An arginine on one helix of the target, offering both a positive charge and a long greasy stem, is the most distinctive residue of this site. The target is the tRNA threonylcarbamoyladenosine biosynthesis protein TsaE from Planctomycetota (possibly one domain of it), and the binder is a nanobody. All structures and outcomes here are computed, not measured, and real binding may differ.

Target sequence: MNILRENRDDLSSTTLHMQTRGVEETVMLGNRIGALLQPSDVIALIGQLGAGKTHLVKGIAEGVGIKDRSVVTSPSYILMNHYRGKLPIYHFDAYRLESPEEMYDIDCMEFFWGDGVSVIEWADKIMECLPDEHINITMETINNTTRDILISYSGERHKDFMKGLRVMLSA

Starting nanobody: EVKLVESGGGLVQPGGSLRLSCAASGSISSFILIGWYRQTPGKQRDLVADILSTGIIYYGDSVKGRFTISRDNTKNTVYLQMNSLKPEDTAVYYCYGLKRRGSQYWGQGTQVTVSS

Computed backbone of the complex, before any changes:
């Protein structure tokens, strides 16, 4: 895993740009992200079909301590999967949503501000529903094995998360 | 306040083995990550191996298959078993711990020298 470029604004937001090679590295990135997460954290996960979003979510689930990662699958038809544990994961897939109102219909704010971590695939479709302070992850396919990954946040909530993640990845 | 103290470094022939220990003065379970970094003169520190609070382990590419990290929470100690050592493994090895709020803890380092 390599950090390619880092953008940092000491007052508002910080961006981490990196690449992963292969599913194993994407899962490992997820493990490190998951270890840093806290209740009420929200991750907006954006990328084209096949970019590795669900593999990243498997890694995140392991990283928060969910023991059976094999249950992690894309919740395309049912909107949300719930992975139980001390720090549960509410895994949304907004791919098939026609409007943000479908998120409100399931009282999405209960999950975003609740006891677990919310991970939303295809979150660009519902950006207006997300808390102001959330983590953004963009994934792009470079080639068969390589993914380009951009991780960013704004505000103050995720400063410690990003500091910890940089240390885990660059050291 | 937790302190990290390394031991087990030394001089060894190529192909040999060493076991490093990192003793913490407090609970290592308070770290979200604890592990080993190494540094050669004039270079940045490289991640050798670490272990997350969940038990998940990562190895750097150059040591994978030769080194094994483990921990004993009851002894508040992290170990690095180094097998099949090569001259390029020569470095100062640092124990490292990270807490959730971003606090970093470094040991003083222990020298490992692999030379014929």
């Amino acid at each position: 895993m390599n950090i390619l470029r880092e953008n940092r604004d000491d007052l508002s937001s910080t961006t981490l740009h990196m690449q992963t090679r292969g599913v194993e590295e994407t899962v490992m990135l997820g493990n490190r992200i998951g270890a840093l997460l806290q209740p009420s954290d929200v991750i907006a996960l954006i990328g084209q079909l096949g970019a590795g979003k669900t593999h990243l979510v498997k890694g995140i689930a392991e990283g928060v301590g969910i023991k059976d990662r094999s249950v992690v699958t894309s919740p395309s038809y049912i909107l949300m999967n719930h992975y139980r544990g001390k720090l549960p994961i509410y895994h949304f897939d907004a791919y098939r949503l026609e409007s943000p109102e479908e998120m409100y219909d399931i009282d999405c704010m209960e999950f975003f501000w609740g006891d677990g971590v919310s991970v939303i695939e295809w979150a660009d479709k519902i950006m207006e529903c997300l808390p102001d302070e959330h983590i953004n992850i963009t994934m792009e396919t470079i080639n068969n094995t390589t993914r380009d990954i951009l991780i960013s946040y704004s505000g103050e909530r995720h400063k410690d998360f990003m500091k910890g993640l940089r240390v885990m990845l660059s050291a | 306040e937790v302190k990290l103290v390394e031991s087990g470094g030394g001089l060894v022939q190529p192909g040999g083995s060493l076991r490093l220990s990192c003793a913490a003065s407090g609970s290592i379970s308070s770290f979200i990550l604890i592990g080993w970094y190494r540094q050669t003169p004039g270079k940045q520190r490289d991640l050798v191996a670490d272990i997350l609070s969940t038990g998940i382990i990562y190895y750097g590419d150059s040591v994978k298959g030769r080194f094994t990290i483990s921990r004993d929470n009851t002894k508040n100690t992290v170990y690095l078993q180094m097998n099949s050592l090569k001259p390029e493994d020569t470095a100062v090895y640092y124990c490292y711990g990270l807490k959730r709020r971003g606090s970093q803890y470094w040991g003083q380092g222990t020298q490992v020298t692999v030379s014929s």

Residues are numbered sequentially along each chain, not by an antibody scheme. At the start, the binder's CDR1 lies against target L36 and M168. Its CDR2 meets target M28, N31, E62 and that arginine, R32, while CDR3 reaches target A35 to Q38, G164, V167 and M168. Each round changes the running best, initially this starting design. Changes always refer to binder residues.

Q: In round 1, is the L52S and T54Q variant predicted to outperform the running best?

A: No, it is predicted to underperform by a wide margin. In CDR2, binder L52 rests against target N31, while binder T54 only grazes the target from E62 to G65. The variant cannot be placed reliably on the target. Serine gives up a hydrophobic surface and glutamine adds length, but their effects cannot be separated.

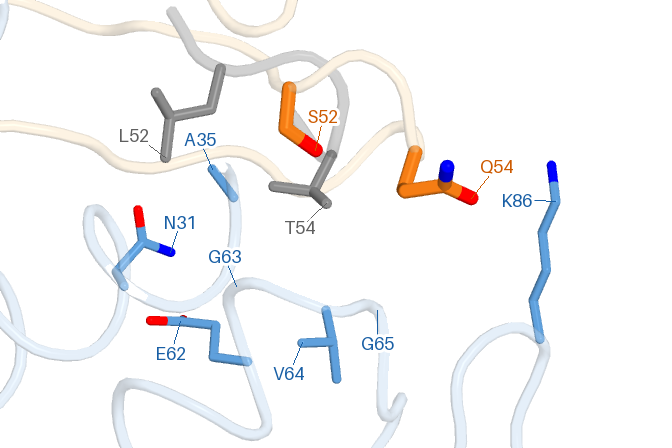
L52S and T54Q near target N31, A35 and E62 to G65, with old side chains in gray, new ones in orange and target residues in blue. Here and below, any dashes link polar atoms that lie close in one sampled model; the discussion ignores those that don't recur across predictions.

Q: In round 2, is the D50Y and I56V version expected to be a better binder?

A: No, it is expected to be a far poorer one. In the running best, binder D50 forms a salt bridge with target R32, and binder I56 leans on target N31 and E62. Tyrosine removes the charge and valine shortens the other side chain. No dependable binding position emerges, and either change could be responsible.

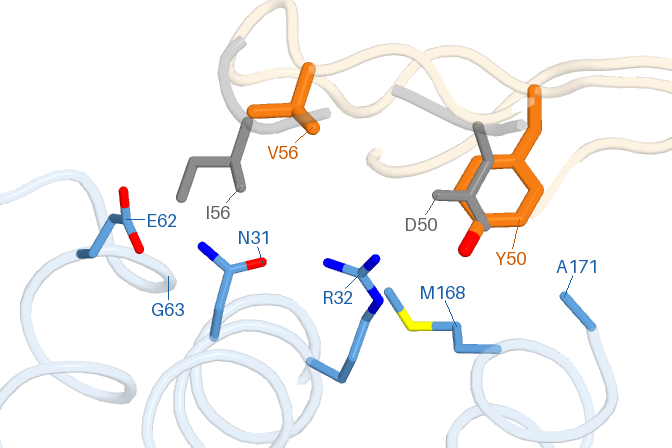
D50Y and I56V with target N31, R32 and E62.

Q: In round 3, how does predicted binding shift, if at all, with I32W?

A: It shifts sharply downward. Binder I32, in CDR1, sits against target L36 and M168, but with tryptophan the modelled complex is uncertain. Although the patch is hydrophobic, it probably lacks room for such a large ring.

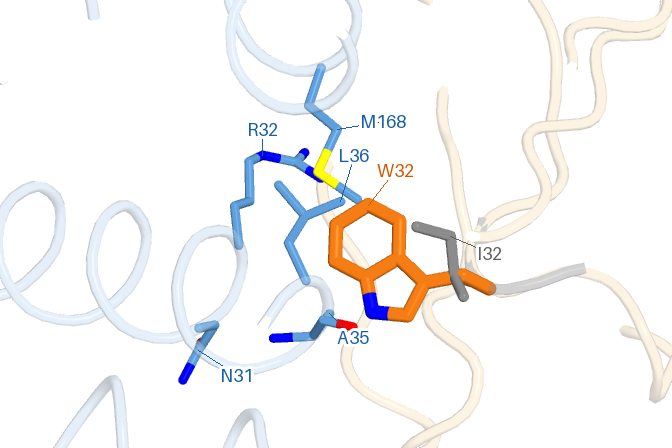
I32W, laid onto the earlier design's pose, with target A35, L36 and M168.

Q: In round 4, would the I32A and R101N variant be expected to outcompete the running best?

A: Yes, plausibly it would, and both changes carry forward. Binder A32 only brushes target A35, L36 and M168, while binder N101 in CDR3 stays as peripheral to target D160 as the arginine was. Binder L52 gains contact with target A35, and binder R100 loses its contact with target Q38. A smaller residue at binder position 32 may let CDR2 settle closer, but neither change is tested alone.

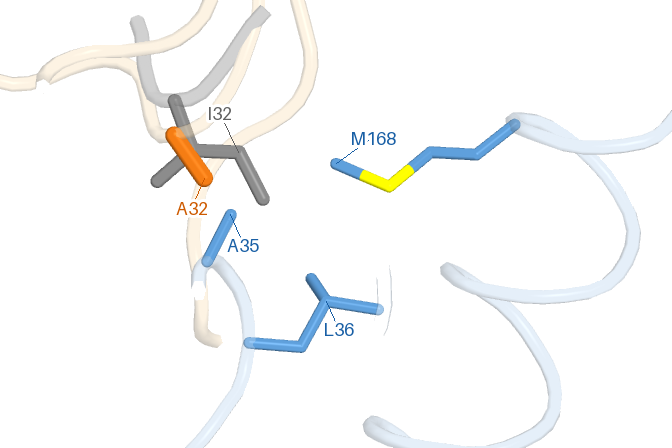
I32A beside target A35, L36 and M168.

Q: In round 5, is L98N predicted to outperform the running best?

A: No, it is predicted to underperform. Binder L98, in CDR3, covers target G164 and M168, whereas asparagine scarcely reaches them. Binder A32 gains contact with target A35, and binder Q104 now meets target K163 and hydrogen-bonds to its backbone. These gains apparently do not make up for putting a polar amide over a hydrophobic patch.

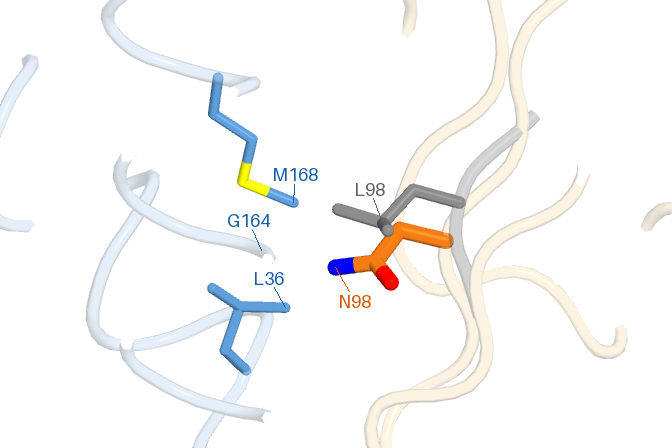
L98N with target L36, G164 and M168.

Q: In round 6, is the R100V version expected to be a better binder?

A: No, the two are on par in the prediction, so arginine stays. Binder R100, in CDR3, hydrogen-bonds to the backbone of target A35 and L37. Valine trades those bonds for hydrophobic contact with target L36, which seems to be an even exchange.

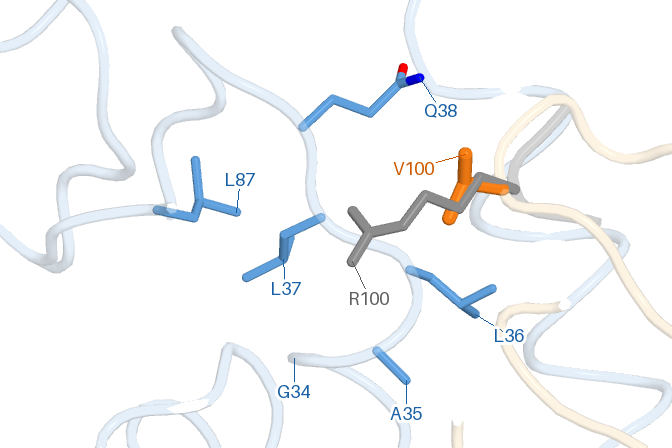
R100V with target A35, L36, L37 and Q38.

Q: In round 7, how does predicted binding shift with T54R?

A: It shifts downward. Where binder T54 skims the target from E62 to G65, arginine lies against target V64 and G65 and hydrogen-bonds to the V64 backbone. Binder L52, L98 and R100 also pick up target R32, V167 and L36, respectively. These added contacts do not explain the decline, though fitting a long side chain here may carry a cost.

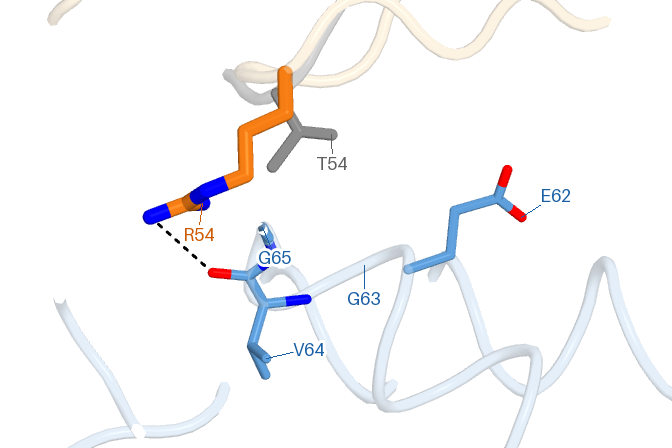
T54R along target E62, G63, V64 and G65.

Q: In round 8, would the D50S and Y96R variant be expected to outcompete the running best?

A: No, plausibly it would lose heavily. The changes remove binder D50's salt bridge with target R32 and replace binder Y96, a CDR3 ring resting on target V167, with a positive charge. The variant finds no convincing position on the target, and this round cannot apportion the blame.

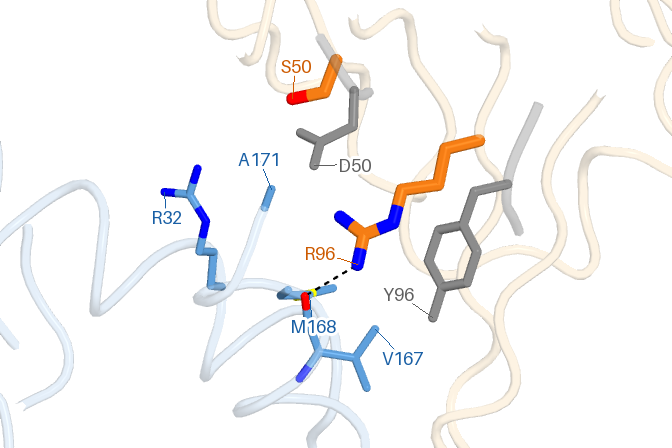
D50S and Y96R with target R32, V167, M168 and A171.

Q: In round 9, is R100W predicted to outperform the running best?

A: No, it is predicted to underperform badly. Binder R100 bonds to the backbone of target A35 and L37, while the tryptophan variant has no trustworthy docked structure. Valine gives up those bonds without apparent harm, so the rigid bulk of the ring is the likelier problem.

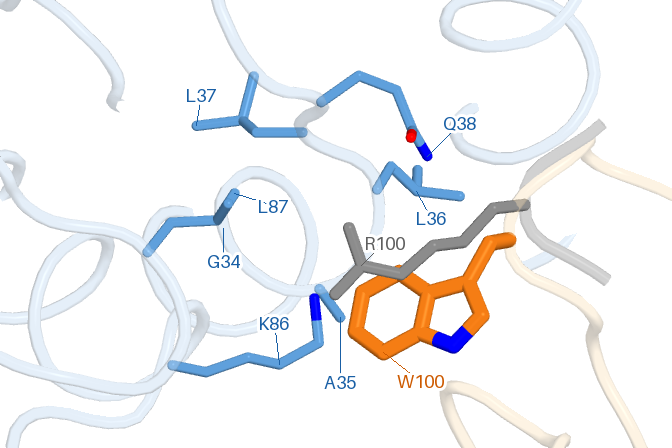
R100W near target G34 to Q38, K86 and L87.

Q: In round 10, is the L33E and I56S version expected to be a better binder?

A: No, it is expected to be much poorer. Binder L33, in CDR1, contacts target M168, and binder I56 contacts target N31 and E62. With both hydrophobic side chains made polar, one of them charged, the binder's placement becomes uncertain. Either loss could matter.

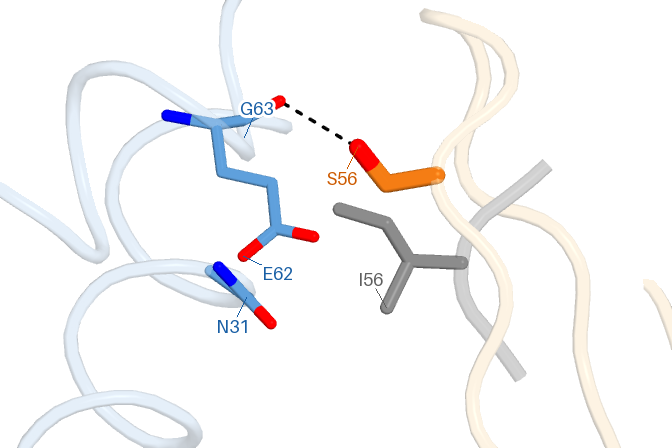
I56S with target N31, E62 and G63.

Q: In round 11, how does predicted binding shift with T54S?

A: It shifts upward, and this variant becomes the running best. Serine settles against target G63, which threonine only grazes. Binder L52 adds contact with target R32, and binder R100 with target L36. Dropping a methyl group probably eases the approach to the target backbone, since the less successful arginine variant gains those two neighbouring contacts as well.

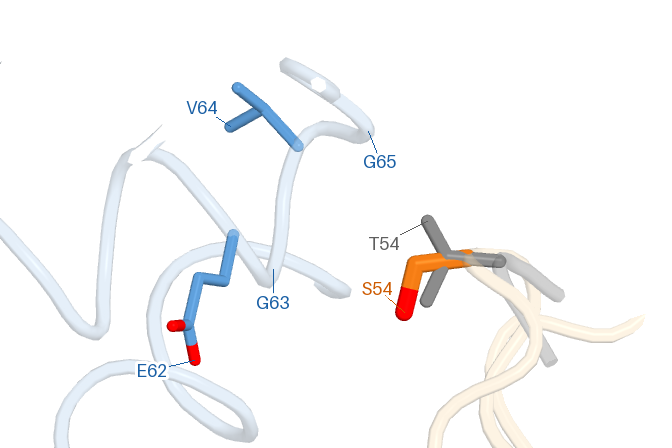
T54S beside target E62, G63, V64 and G65.

Q: In round 12, would the L52I variant be expected to outcompete the running best?

A: Plausibly not; they look evenly matched, and leucine stays. Isoleucine keeps binder L52's contacts with target N31 and A35 but loses the one with R32. Meanwhile, binder S54 gains hydrogen bonds to the backbone of target E62 and G63. Either of these equally sized hydrophobic residues seems to fit.

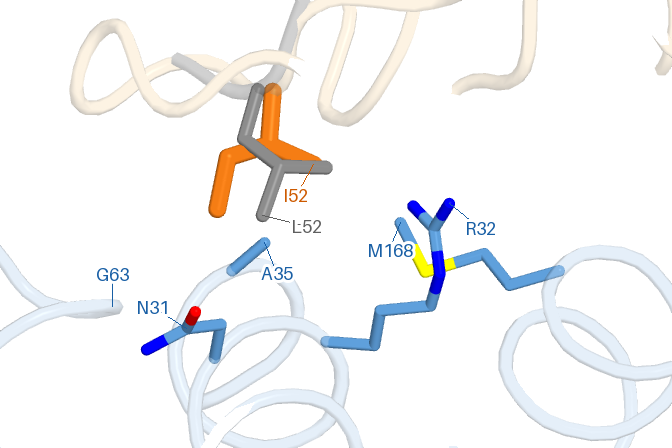
L52I with target N31, R32 and A35.

Q: In round 13, is D50S predicted to outperform the running best?

A: No, it is predicted to underperform. The salt bridge with target R32 disappears, and serine finds no lasting partner. Binder Y58 now meets target R32 and hydrogen-bonds to N31, while binder L52 moves from target R32 to M168. Binder Y96 and L98 lose target V167 and G164, respectively. The charge pair thus appears to help align the interface. The drop is milder than in round 8, hinting that Y96R added harm there, although the running best has since changed.

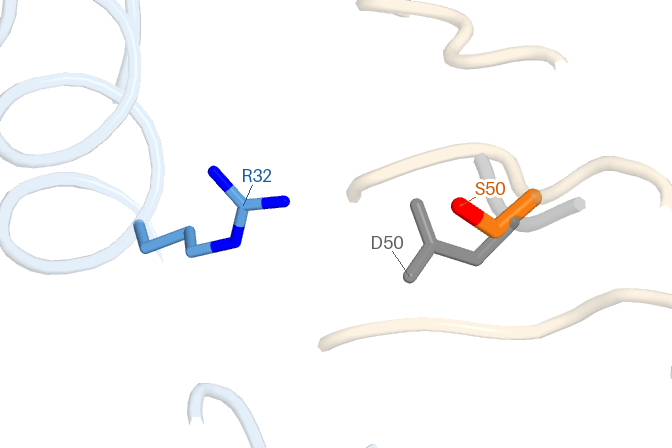
D50S opposite target R32.

Q: In round 14, is the I56Y version expected to be a better binder?

A: No, it is expected to be far poorer. Tyrosine touches the same target residues as binder I56, namely N31 and E62, so the contacts do not account for the result. An aromatic ring may simply fit less well than a compact branched side chain.

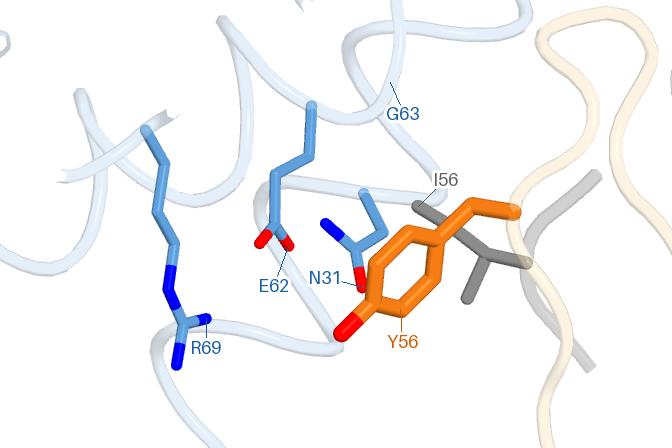
I56Y with target N31, E62, G63 and R69.

Q: In round 15, how does predicted binding shift with L33K and L52V?

A: It shifts steeply downward. Binder K33 keeps the leucine's contact with target M168 but brings a positive charge close to target R32. Binder V52 retains target A35 while losing N31 and R32. Repulsion and reduced coverage are both plausible causes, and neither is isolated.

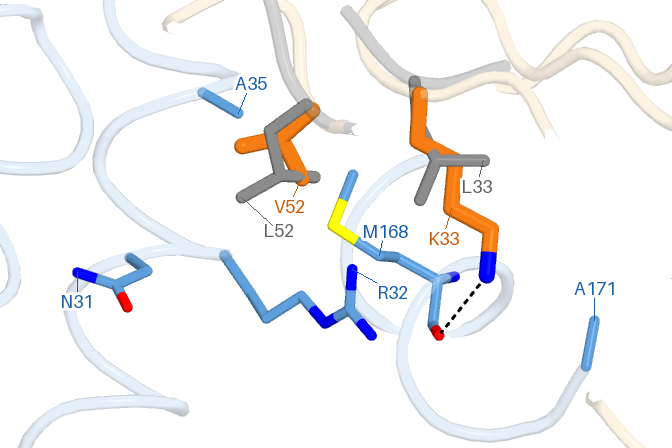
L33K and L52V with target N31, R32, A35 and M168.

Q: In round 16, would the S54D variant be expected to outcompete the running best?

A: No, plausibly it would lose by a long way. Binder S54 nestles against target G63, but the aspartate variant cannot be docked with any assurance. Its negative charge may be repelled by target E62 and nearby backbone carbonyls, at a spot that already seems short of room.

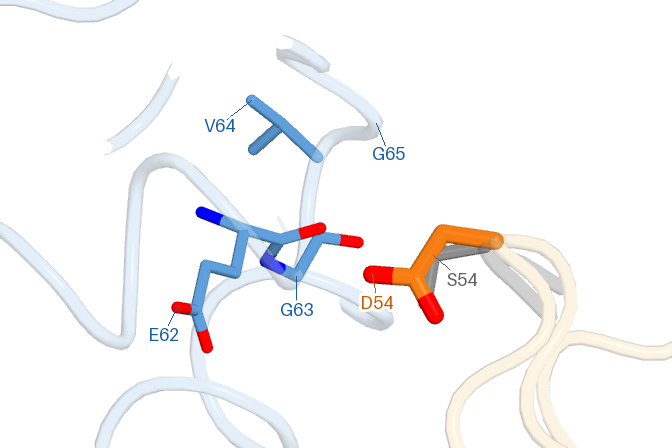
S54D, laid onto the earlier design's pose, with target E62 to G65.

Q: In round 17, is the S53L and Y58I variant predicted to outperform the running best?

A: No, it is predicted to underperform severely. In CDR2, binder S53 lightly touches target A35, and binder Y58 rests on target M28. The variant's binding position is unresolved. Leucine may crowd the helix, or isoleucine may be a poor substitute for a ring against methionine; this pairing cannot tell us which.

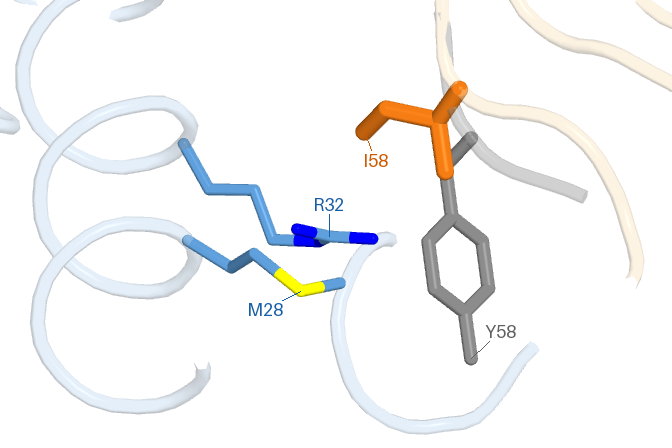
Y58I with target M28 and R32.

Q: In round 18, is the G102A version expected to be a better binder?

A: Yes, it is the better binder in the prediction, and the change is kept. Binder G102, in CDR3, makes only glancing contact with target D160 and K163. Alanine sits against K163, and binder L98 extends its contact to target V167. The added methyl group probably fills a small gap and may also steady the loop.

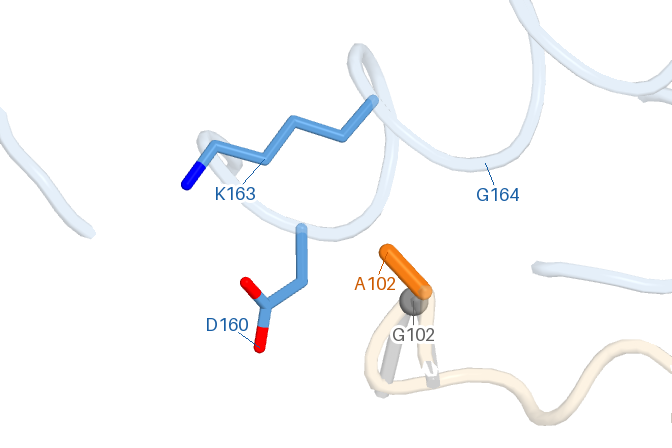
G102A with target D160, K163 and G164.

The overall best design carries I32A, R101N, T54S and G102A. It is predicted to bind far better than the start, and its interface is modelled with confidence.

Final nanobody: EVKLVESGGGLVQPGGSLRLSCAASGSISSFALIGWYRQTPGKQRDLVADILSSGIIYYGDSVKGRFTISRDNTKNTVYLQMNSLKPEDTAVYYCYGLKRNASQYWGQGTQVTVSS

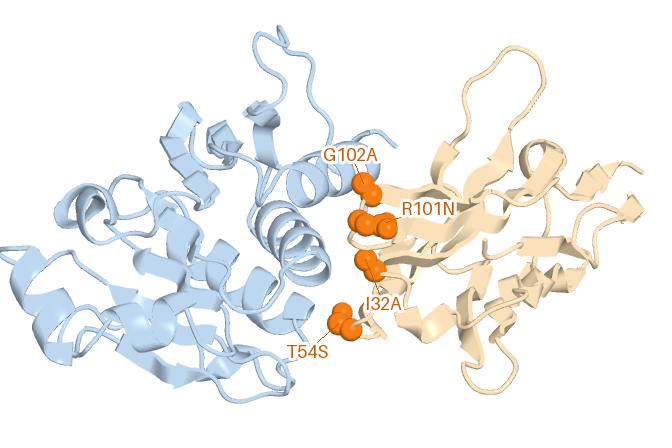
The whole final complex, with the target in pale blue, the binder in pale orange and the side chains that differ from the start as orange spheres.

Against this target, the predictions favor an acidic residue at binder position 50 to pair with target R32, surrounded by hydrophobic contacts. Leucine or isoleucine at binder position 52 covers target N31 and A35, binder I56 meets target N31 and E62, and binder Y58 meets target M28. Binder L33 and L98 cover target M168, with L98 also reaching G164 and V167. Binder Q104 adds to the contact with target V167, and framework residues Y37 and L47 of the binder touch target A171, though these are never varied.

At the edges, the predictions favor small side chains: serine at binder position 54 against target G63, and alanine at 102 against target K163. Alanine at binder position 32 also fits, though it is tested only together with R101N. Binder position 100 accepts arginine or valine.

The predictions disfavor tryptophan at binder positions 32 and 100, tyrosine at 56, arginine or aspartate at 54, asparagine at 98, and loss of the acid at 50. A positive charge beside target R32 also looks risky, although that evidence comes from paired changes.